Changing a nanobody against a winged helix-turn-helix regulator

The nanobody covered a stretch of helix and a neighboring loop on a winged helix-turn-helix transcriptional regulator from Clostridium scindens. All structures and outcomes here came from computer predictions and scoring of the interface, with no experiment to confirm them.

Target: MEQIEMNYPKEFDELVDSFYEIERILNALEKKPRTYGAENLLYSGEAHTLKIIAENEGLTQKALSELMYRTKGATSIMVDKLVKKGLIIKSSGRGDQRKNTLCLTEEGKTVNKNHLKYDEDWIASWFHSMEISPEQLATTNEVIKKCIEYYKKNFIGQNSCP

Starting nanobody: QVQLVESGGGLVQAGGSLRLSCAASGATFSIAEITWFRQAPGKEREFVAAVTLRSGITTYLPSVKGRFTISRDNAKNTVYLQMSSLKPEDTAVYYCGGGPIPGYRDPEDIDYWGQGTQVTVSS

Here is the predicted structure of the unmutated complex.
């Protein structure tokens, strides 16, 4: 009589461990604020939130929280920080004060543009320091996209919010 | 390994000018930004100016903005700090620092350091 066992390659176990290690490193980098060509320092989460708003101008805080995979409370705190730094404004799109849409200020646009350029500089230095072939990149991206799609379907999706 | 070497320091009268150089060698492809710091006796190292090596974004300490200009020469792997209208409070050891992630202004977040070059501004 055969027993059914769940087996997977060692390499997949190593991949999962690598995801956890990358997460720990990125969380540590989150604690080190940077300038993006302006006098205000931003934490990585603030810079990424600004980018999401720039890519989706006029979105609500609710929509932002969904894009960020964060609670409405955590999103509200982040939005207030960006407003205090003069990088975004909240506005009523039609005079309904309960409808808060988010837009970048002129300084916010400059900071976000610099953020994108800083990321390009960092990524170029990072990639050049590694010896990675185009084929390795293509294969890795295929695997990561499968992982993301599985997690979205099974843990995030439309009904992932408890 | 990255090595940074500063040069161009010296003694100058108030109102004068100096040009500092930061020459990078070794694995320079791993540096995205070069930053100048300075340290006066008994004080902490403070940010002065920075430039990103690929995109050319510059930032400055407010008290030096308009007096100092940071620039780069990619062919020579060298960053310059042109200092004009020098004041006695600019007297310090000037250090260049570098790293793969641009935007850090805390000395503890800088990956590579040069040996420093003394700038003395007499009143």
């Amino acid at each position: 009589m055969e027993q059914i066992e769940m087996n997977y390659p060692k390499e997949f176990d190593e991949l999962v461990d690598s995801f956890y290690e990358i997460e720990r490193i990125l969380n540590a980098l989150e604690k080190k604020p940077r300038t993006y060509g302006a006098e205000n320092l931003l934490y990585s989460g603030e810079a990424h939130t600004l980018k999401i708003i720039a890519e989706n101008e006029g979105l609500t805080q609710k929509a932002l929280s969904e894009l960020m995979y964060r609670t409405k409370g955590a999103t509200s705190i982040m939005v207030d920080k960006l407003v205090k730094k003069g990088l975004i404004i909240k506005s009523s799109g039609r005079g309904d004060q309960r409808k808060n849409t988010l837009c970048l200020t002129e300084e916010g646009k400059t900071v976000n543009k610099n953020h994108l350029k800083y990321d390009e500089d960092w990524i170029a230095s990072w990639f050049h320091s590694m010896e990675i072939s185009p084929e390795q990149l293509a294969t890795t991206n295929e695997v990561i996209k499968k992982c993301i799609e599985y997690y979205k379907k099974n843990f995030i999706g439309q009904n992932s919010c408890p | 390994q990255v090595q940074l070497v500063e040069s161009g320091g010296g003694l100058v009268q108030a109102g004068g000018s100096l040009r500092l150089s930061c020459a990078a060698s070794g694995a320079t492809f791993s540096i995205a930004e070069i930053t100048w710091f300075r340290q006066a006796p008994g004080k902490e190292r403070e940010f002065v100016a920075a430039v990103t090596l690929r995109s050319g974004i510059t930032t400055y300490l407010p008290s030096v903005k308009g007096r100092f200009t940071i620039s780069r020469d990619n062919a020579k792997n060298t960053v310059y700090l042109q200092m004009s209208s020098l004041k006695p409070e600019d007297t310090a050891v000037y250090y260049c620092g570098g790293g793969p992630i641009p935007g850090y202004r805390d000395p503890e977040d800088i990956d590579y350091w040069g040996q420093g070059t003394q700038v003395t501004v007499s009143s």

Numbering is sequential along each chain, not by an antibody scheme. CDR1 and CDR2 lay mostly along the target helix from N114 to S129, while CDR3 reached both that helix and the target loop from K32 to G37. Every change below is in the binder, and each variant was built on the current lead and compared with it.

Variant 1 made F29L and I31L in CDR1 and R105T in CDR3. F29 had rested on target H128 and S129, I31 had grazed S125, and R105 had leaned on T35. Predicted affinity rose, and this became the current lead. L29 kept only target H128, L31 still grazed S125, and T105 brushed T35 and L41, while binder T59 gained contact with target T35. These small shifts did not clearly explain the gain.

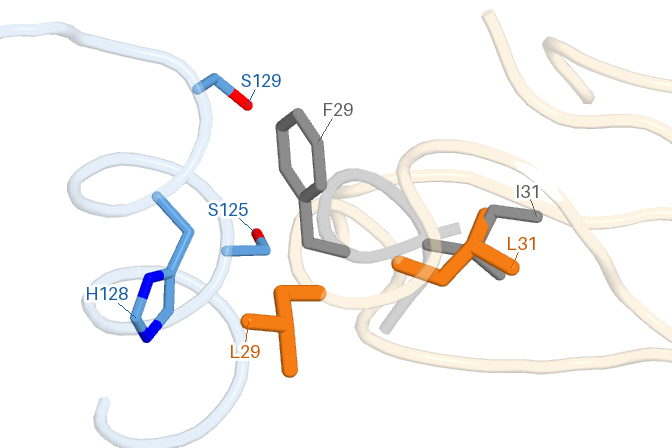
F29L and I31L near target S125, H128 and S129, with old side chains gray, new ones orange and target residues blue. Dashes in these pictures mark polar contacts in a single prediction; only those that persist from model to model count as bonds in the text.

Variant 2 combined S30N, L31D and P102D. S30 and L31 had lightly touched the helix around target S125. P102, in CDR3, had packed against target Y118 and W122 and hydrogen-bonded to R34 through its backbone. Predicted affinity fell sharply. N30 made no lasting contact, D31 met target S125, and D102 had only a backbone bond to Y118. Replacing a nonpolar ring with a carboxylate beside two aromatics was probably costly, and several CDR1 and CDR2 contacts also disappeared.

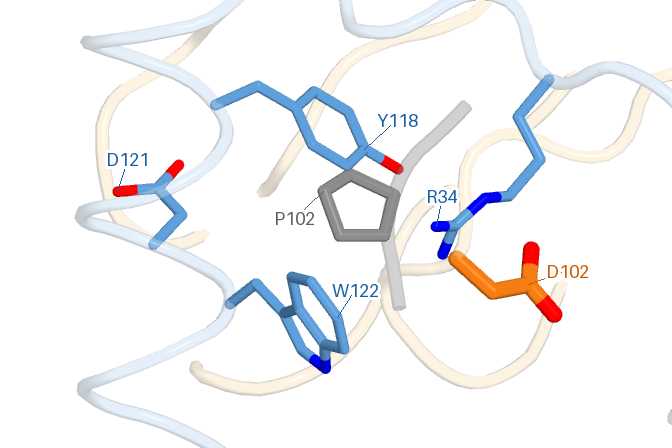
P102D with target R34, Y118, D121 and W122.

Variant 3 carried L29F, I57P and G103A. L29 had touched target H128, I57 in CDR2 had lain against N114, K117 and Y118, and G103 had paired backbone to backbone with T35. The set was far inferior by the score, and the model could not place the binder reliably. The starting design had tolerated F29, so suspicion fell on proline's backbone constraint or the added methyl at 103.

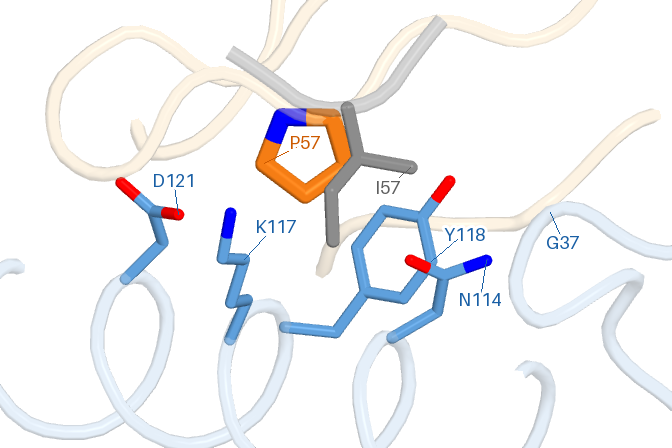
I57P with target N114, K117 and Y118.

Variant 4 made L31N, G103I and Y104Q. L31 had skimmed target S125, G103 had bonded to T35, and Y104 had rested against K32 and R34. This was predicted to destabilize the complex severely, leaving no dependable binding position. A branched side chain may have obstructed the close backbone approach that glycine allows.

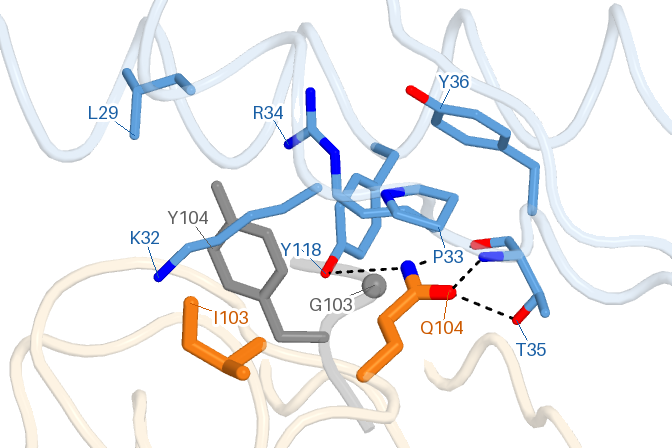
G103I and Y104Q with target K32, R34 and T35.

Variant 5 brought together R54S, S55K and P102Y. In CDR2, R54 had touched target A124, and S55 had contacted K117 and bonded to D121 through both backbone and side chain. P102 had sat against target Y118 and W122. Predicted affinity fell steeply, and the binder's placement became uncertain. Lysine and tyrosine were plausibly too large for sites filled by compact residues.

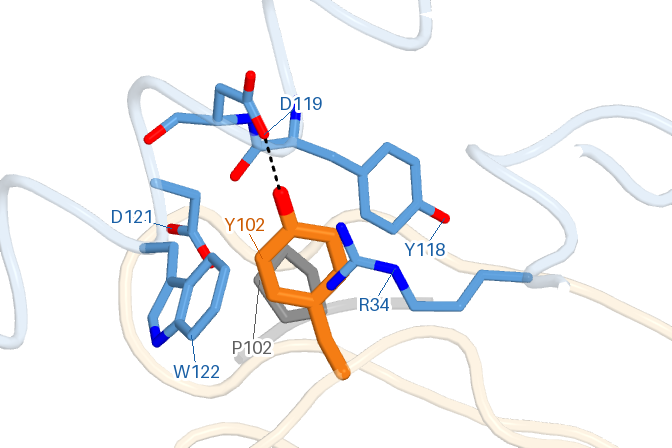
P102Y with target R34, Y118 and W122.

Variant 6 introduced R54I, I57V and P100R. R54 had met target A124, I57 had covered N114, K117 and Y118, and the backbone of P100 had bonded to S125. The combination was predicted to stabilize the complex and became the current lead. V57 kept the same partners, and R100 only brushed target W122 and S125. I54 packed against target D121, which now had backbone bonds from binder L53 and I54, and binder S55 gained a bond to the target K117 backbone. CDR2 seemed to have settled more snugly around the aspartate, whose carboxylate is well suited to accepting backbone NH groups.

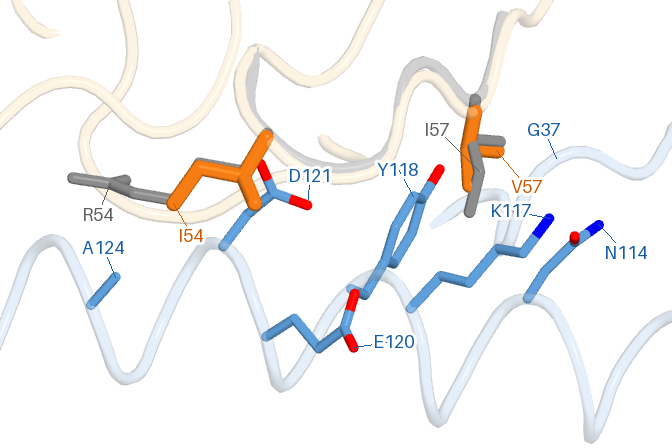
R54I and I57V with target N114, K117, Y118, D121 and A124.

Variant 7 made A32P, R100S and P102I. A32 had touched target D121, R100 had grazed W122 and S125, and P102 had linked R34 with Y118 and W122. By the score it was much inferior. P32 shifted to target S125, and S100 only skimmed W122. I102 still packed on the aromatics but lost the bond to target R34, as binder I101 lost its own contact there. That suggested proline supplied loop shape as well as a nonpolar surface.

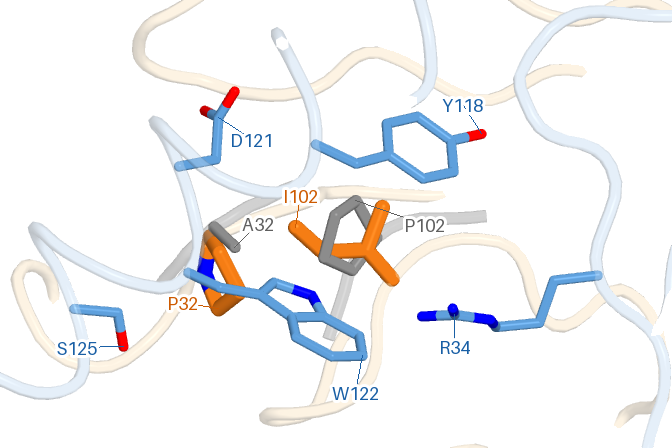
A32P and P102I with target R34, Y118, D121, W122 and S125.

Variant 8 combined S30A, P102E and Y104D. The S30 backbone had bonded to target S125, P102 had lain against Y118 and W122, and Y104 against K32 and R34. A large fall in predicted affinity followed, with no trustworthy docked structure. The nearby target lysine and arginine might seem to invite acids, but the lost ring packing probably mattered more.

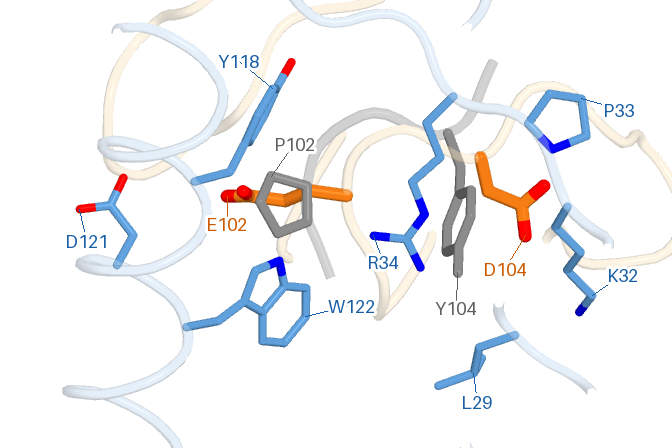
P102E and Y104D with target K32, R34, Y118 and W122.

Variant 9 carried S30T, S55R and T59Y. S30 had bonded to target S125, S55 to K117 and D121, and T59 had touched T35. It was inferior by the score, though less drastically than the earlier losses. T30 added target S129, Y59 added G37 and A38, and R55 formed a salt bridge with E120. However, the side-chain bond to target D121 and the bond to the K117 backbone were gone, and the new contacts apparently did not compensate.

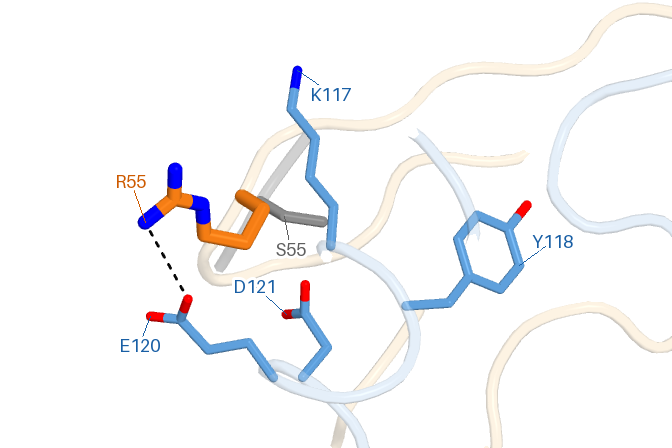
S55R with target K117, E120 and D121.

Variant 10 made A32E, I101L and G103P. A32 had sat against target D121, I101 against R34 and W122, and G103 had paired with T35. The model predicted strong destabilization and gave no convincing arrangement of the pair. Glutamate could have repelled target D121, while proline lacks a backbone NH and restricts a loop where glycine was flexible.

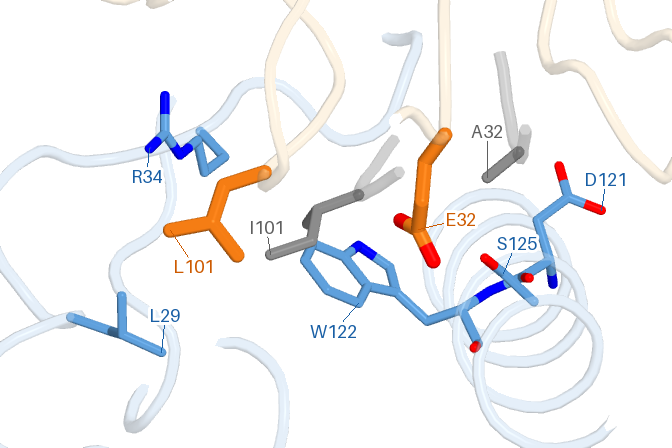
A32E and I101L with target R34, D121 and W122.

Variant 11 introduced I54Q, S55G and R100M. I54 and S55 had both held target D121, S55 had also engaged K117, and R100 had brushed W122 and S125. Predicted affinity fell a long way. Q54 and M100 reproduced the old contacts, but G55 retained only its backbone bond to target D121. The missing serine hydroxyl was the likeliest cause.

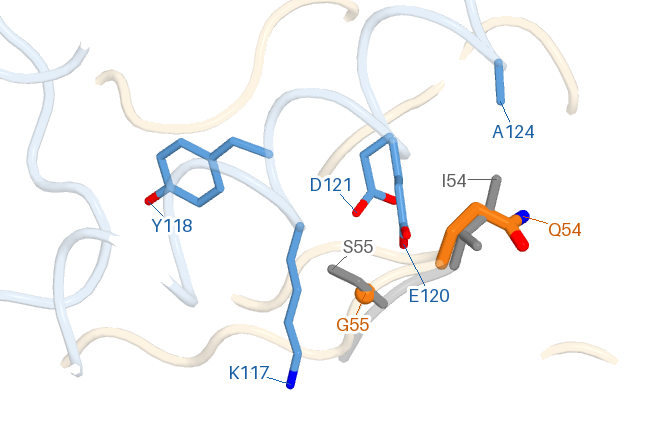
I54Q and S55G with target K117 and D121.

Variant 12 combined I54N, S55Y and I101K. I54 and S55 had bonded to target D121, and I101 had packed against R34 and W122. These changes were predicted to destabilize the complex greatly. N54 added a side-chain bond to target D121, but Y55 lost serine's, and binder L53 lost its backbone bond there. K101 formed a salt bridge with target E30 while sitting close to the like charge of R34. Both the disturbed CDR2 bonds and that repulsion may have contributed.

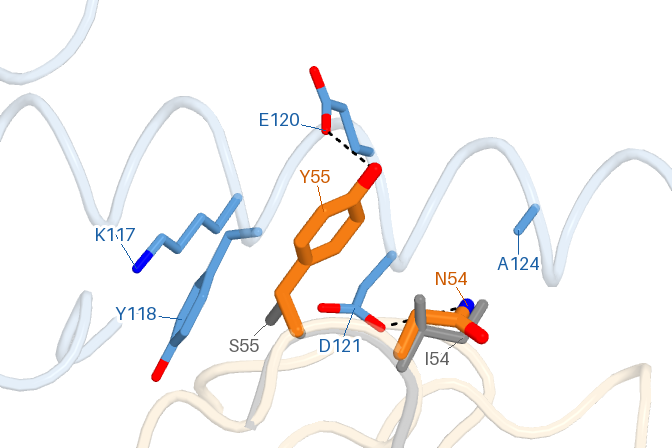
I54N and S55Y with target K117, E120 and D121.

Variant 13 made S30I, P107A and I110Y. S30 had bonded to target S125 through its backbone, while P107 and I110 in CDR3 had no persistent target contact. It proved superior by the score and became the current lead. I30 kept the bond and added packing against target H128, plausibly a useful nonpolar contact at the edge of the site. A107 and Y110 stayed off the target, though they could have influenced CDR3's shape.

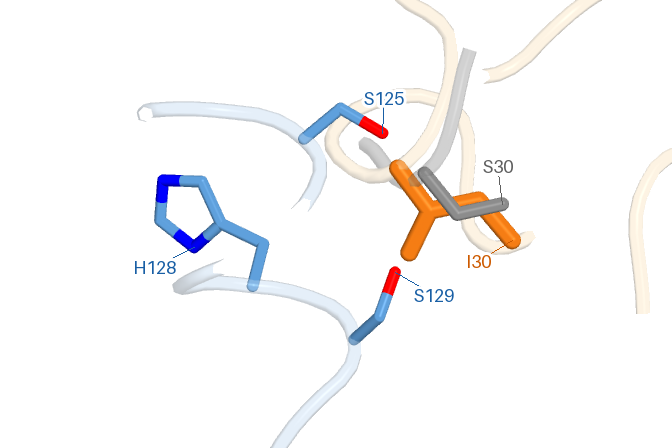
S30I with target S125, H128 and S129.

Variant 14 carried T58H, G103R and Y104Q. T58 had grazed target G37, G103 had paired with T35, and Y104 had lain against K32 and R34. Predicted affinity fell heavily. R103 bonded to target Y36 but lost the T35 pairing and approached the positive R34. Q104 only skimmed target R34, and H58 lost contact. A new salt bridge from binder D106 to target K32 seemingly could not offset the weakened grip on this loop.

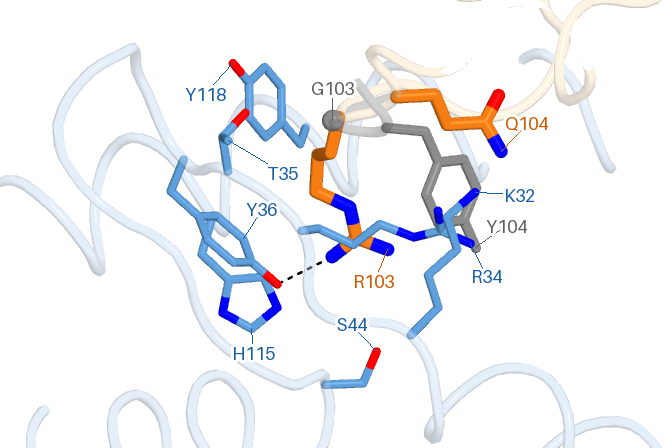
G103R and Y104Q with target K32, R34, T35 and Y36.

Variant 15 brought in I54W, G103F and D109N. I54 had contacted target E120 and D121, G103 had bonded to T35, and D109 had formed a salt bridge with K32. The result was far inferior by the score, with no reliable placement. Crowding by the two aromatics or loss of the charge pair could have been responsible.

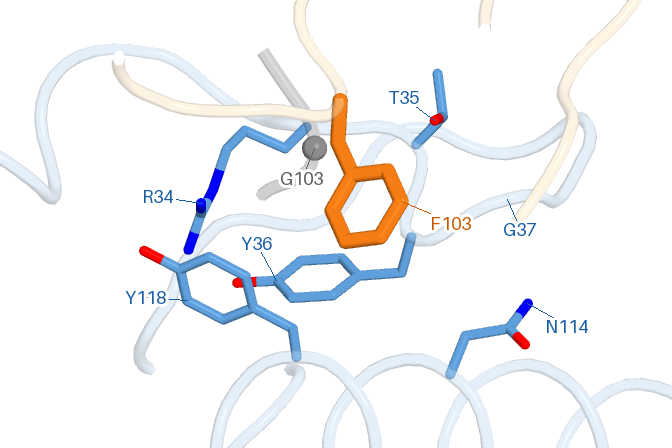
G103F with target R34, T35 and Y118.

Variant 16 made I30E, A32S and P102E. I30 had engaged target S125 and H128, A32 had touched D121, and P102 had bridged R34, Y118 and W122. Predicted affinity fell markedly. Binder E30 and S32 lost steady contact, and binder T52 let go of target D121. E102 kept the R34 bond but gave up W122 and sat near target D121, where like charges probably repelled.

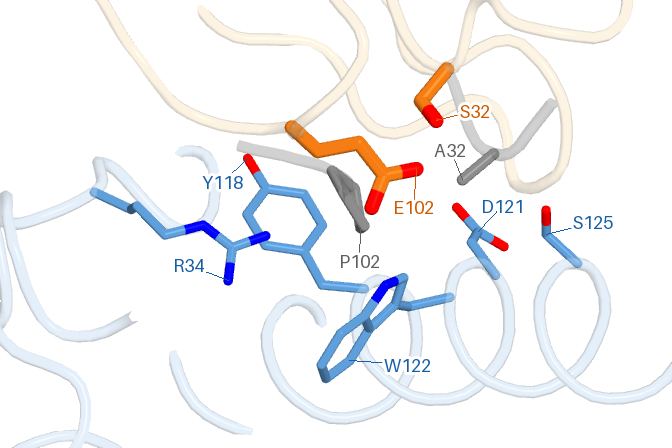
A32S and P102E with target R34, Y118, D121 and W122.

The best design overall was variant 13, carrying F29L, S30I, I31L, R54I, I57V, P100R, R105T, P107A and I110Y. It was far superior to the start by the score, with a moderately confident predicted interface.

Final nanobody: QVQLVESGGGLVQAGGSLRLSCAASGATLILAEITWFRQAPGKEREFVAAVTLISGVTTYLPSVKGRFTISRDNAKNTVYLQMSSLKPEDTAVYYCGGGRIPGYTDAEDYDYWGQGTQVTVSS

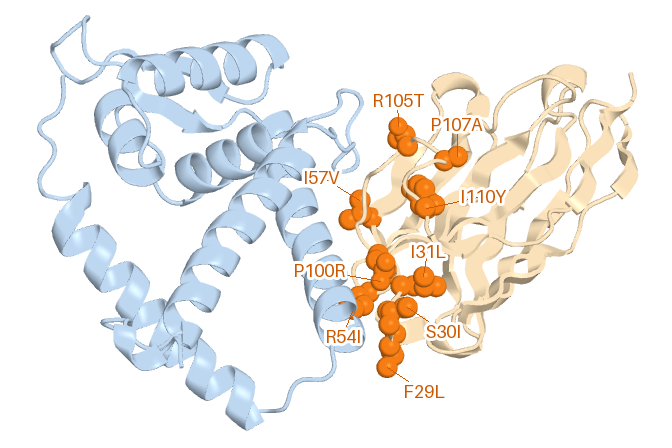
The final complex, with target pale blue, binder pale orange and side chains differing from the start as orange spheres.

Since the changes came in groups, the lessons for single positions remain inferences. The predictions favored surrounding target D121 with hydrogen bonds from the backbone of binder residues 53 to 55 and the small hydroxyl side chains of T52 and S55. They favored compact nonpolar packing nearby: A32 and I54 on target D121, V57 on K117 and Y118, and L29 and I30 on H128. In CDR3 they favored I101 and P102 against target R34, Y118 and W122, glycine at 103 for the T35 backbone pairing, aromatic Y104 on K32 and R34, and acidic D109 opposite K32. They disfavored acids near target D121 and added positive charge beside R34, and every variant that replaced binder A32, S55, I101, P102, G103 or Y104 scored worse, even when it gained a salt bridge.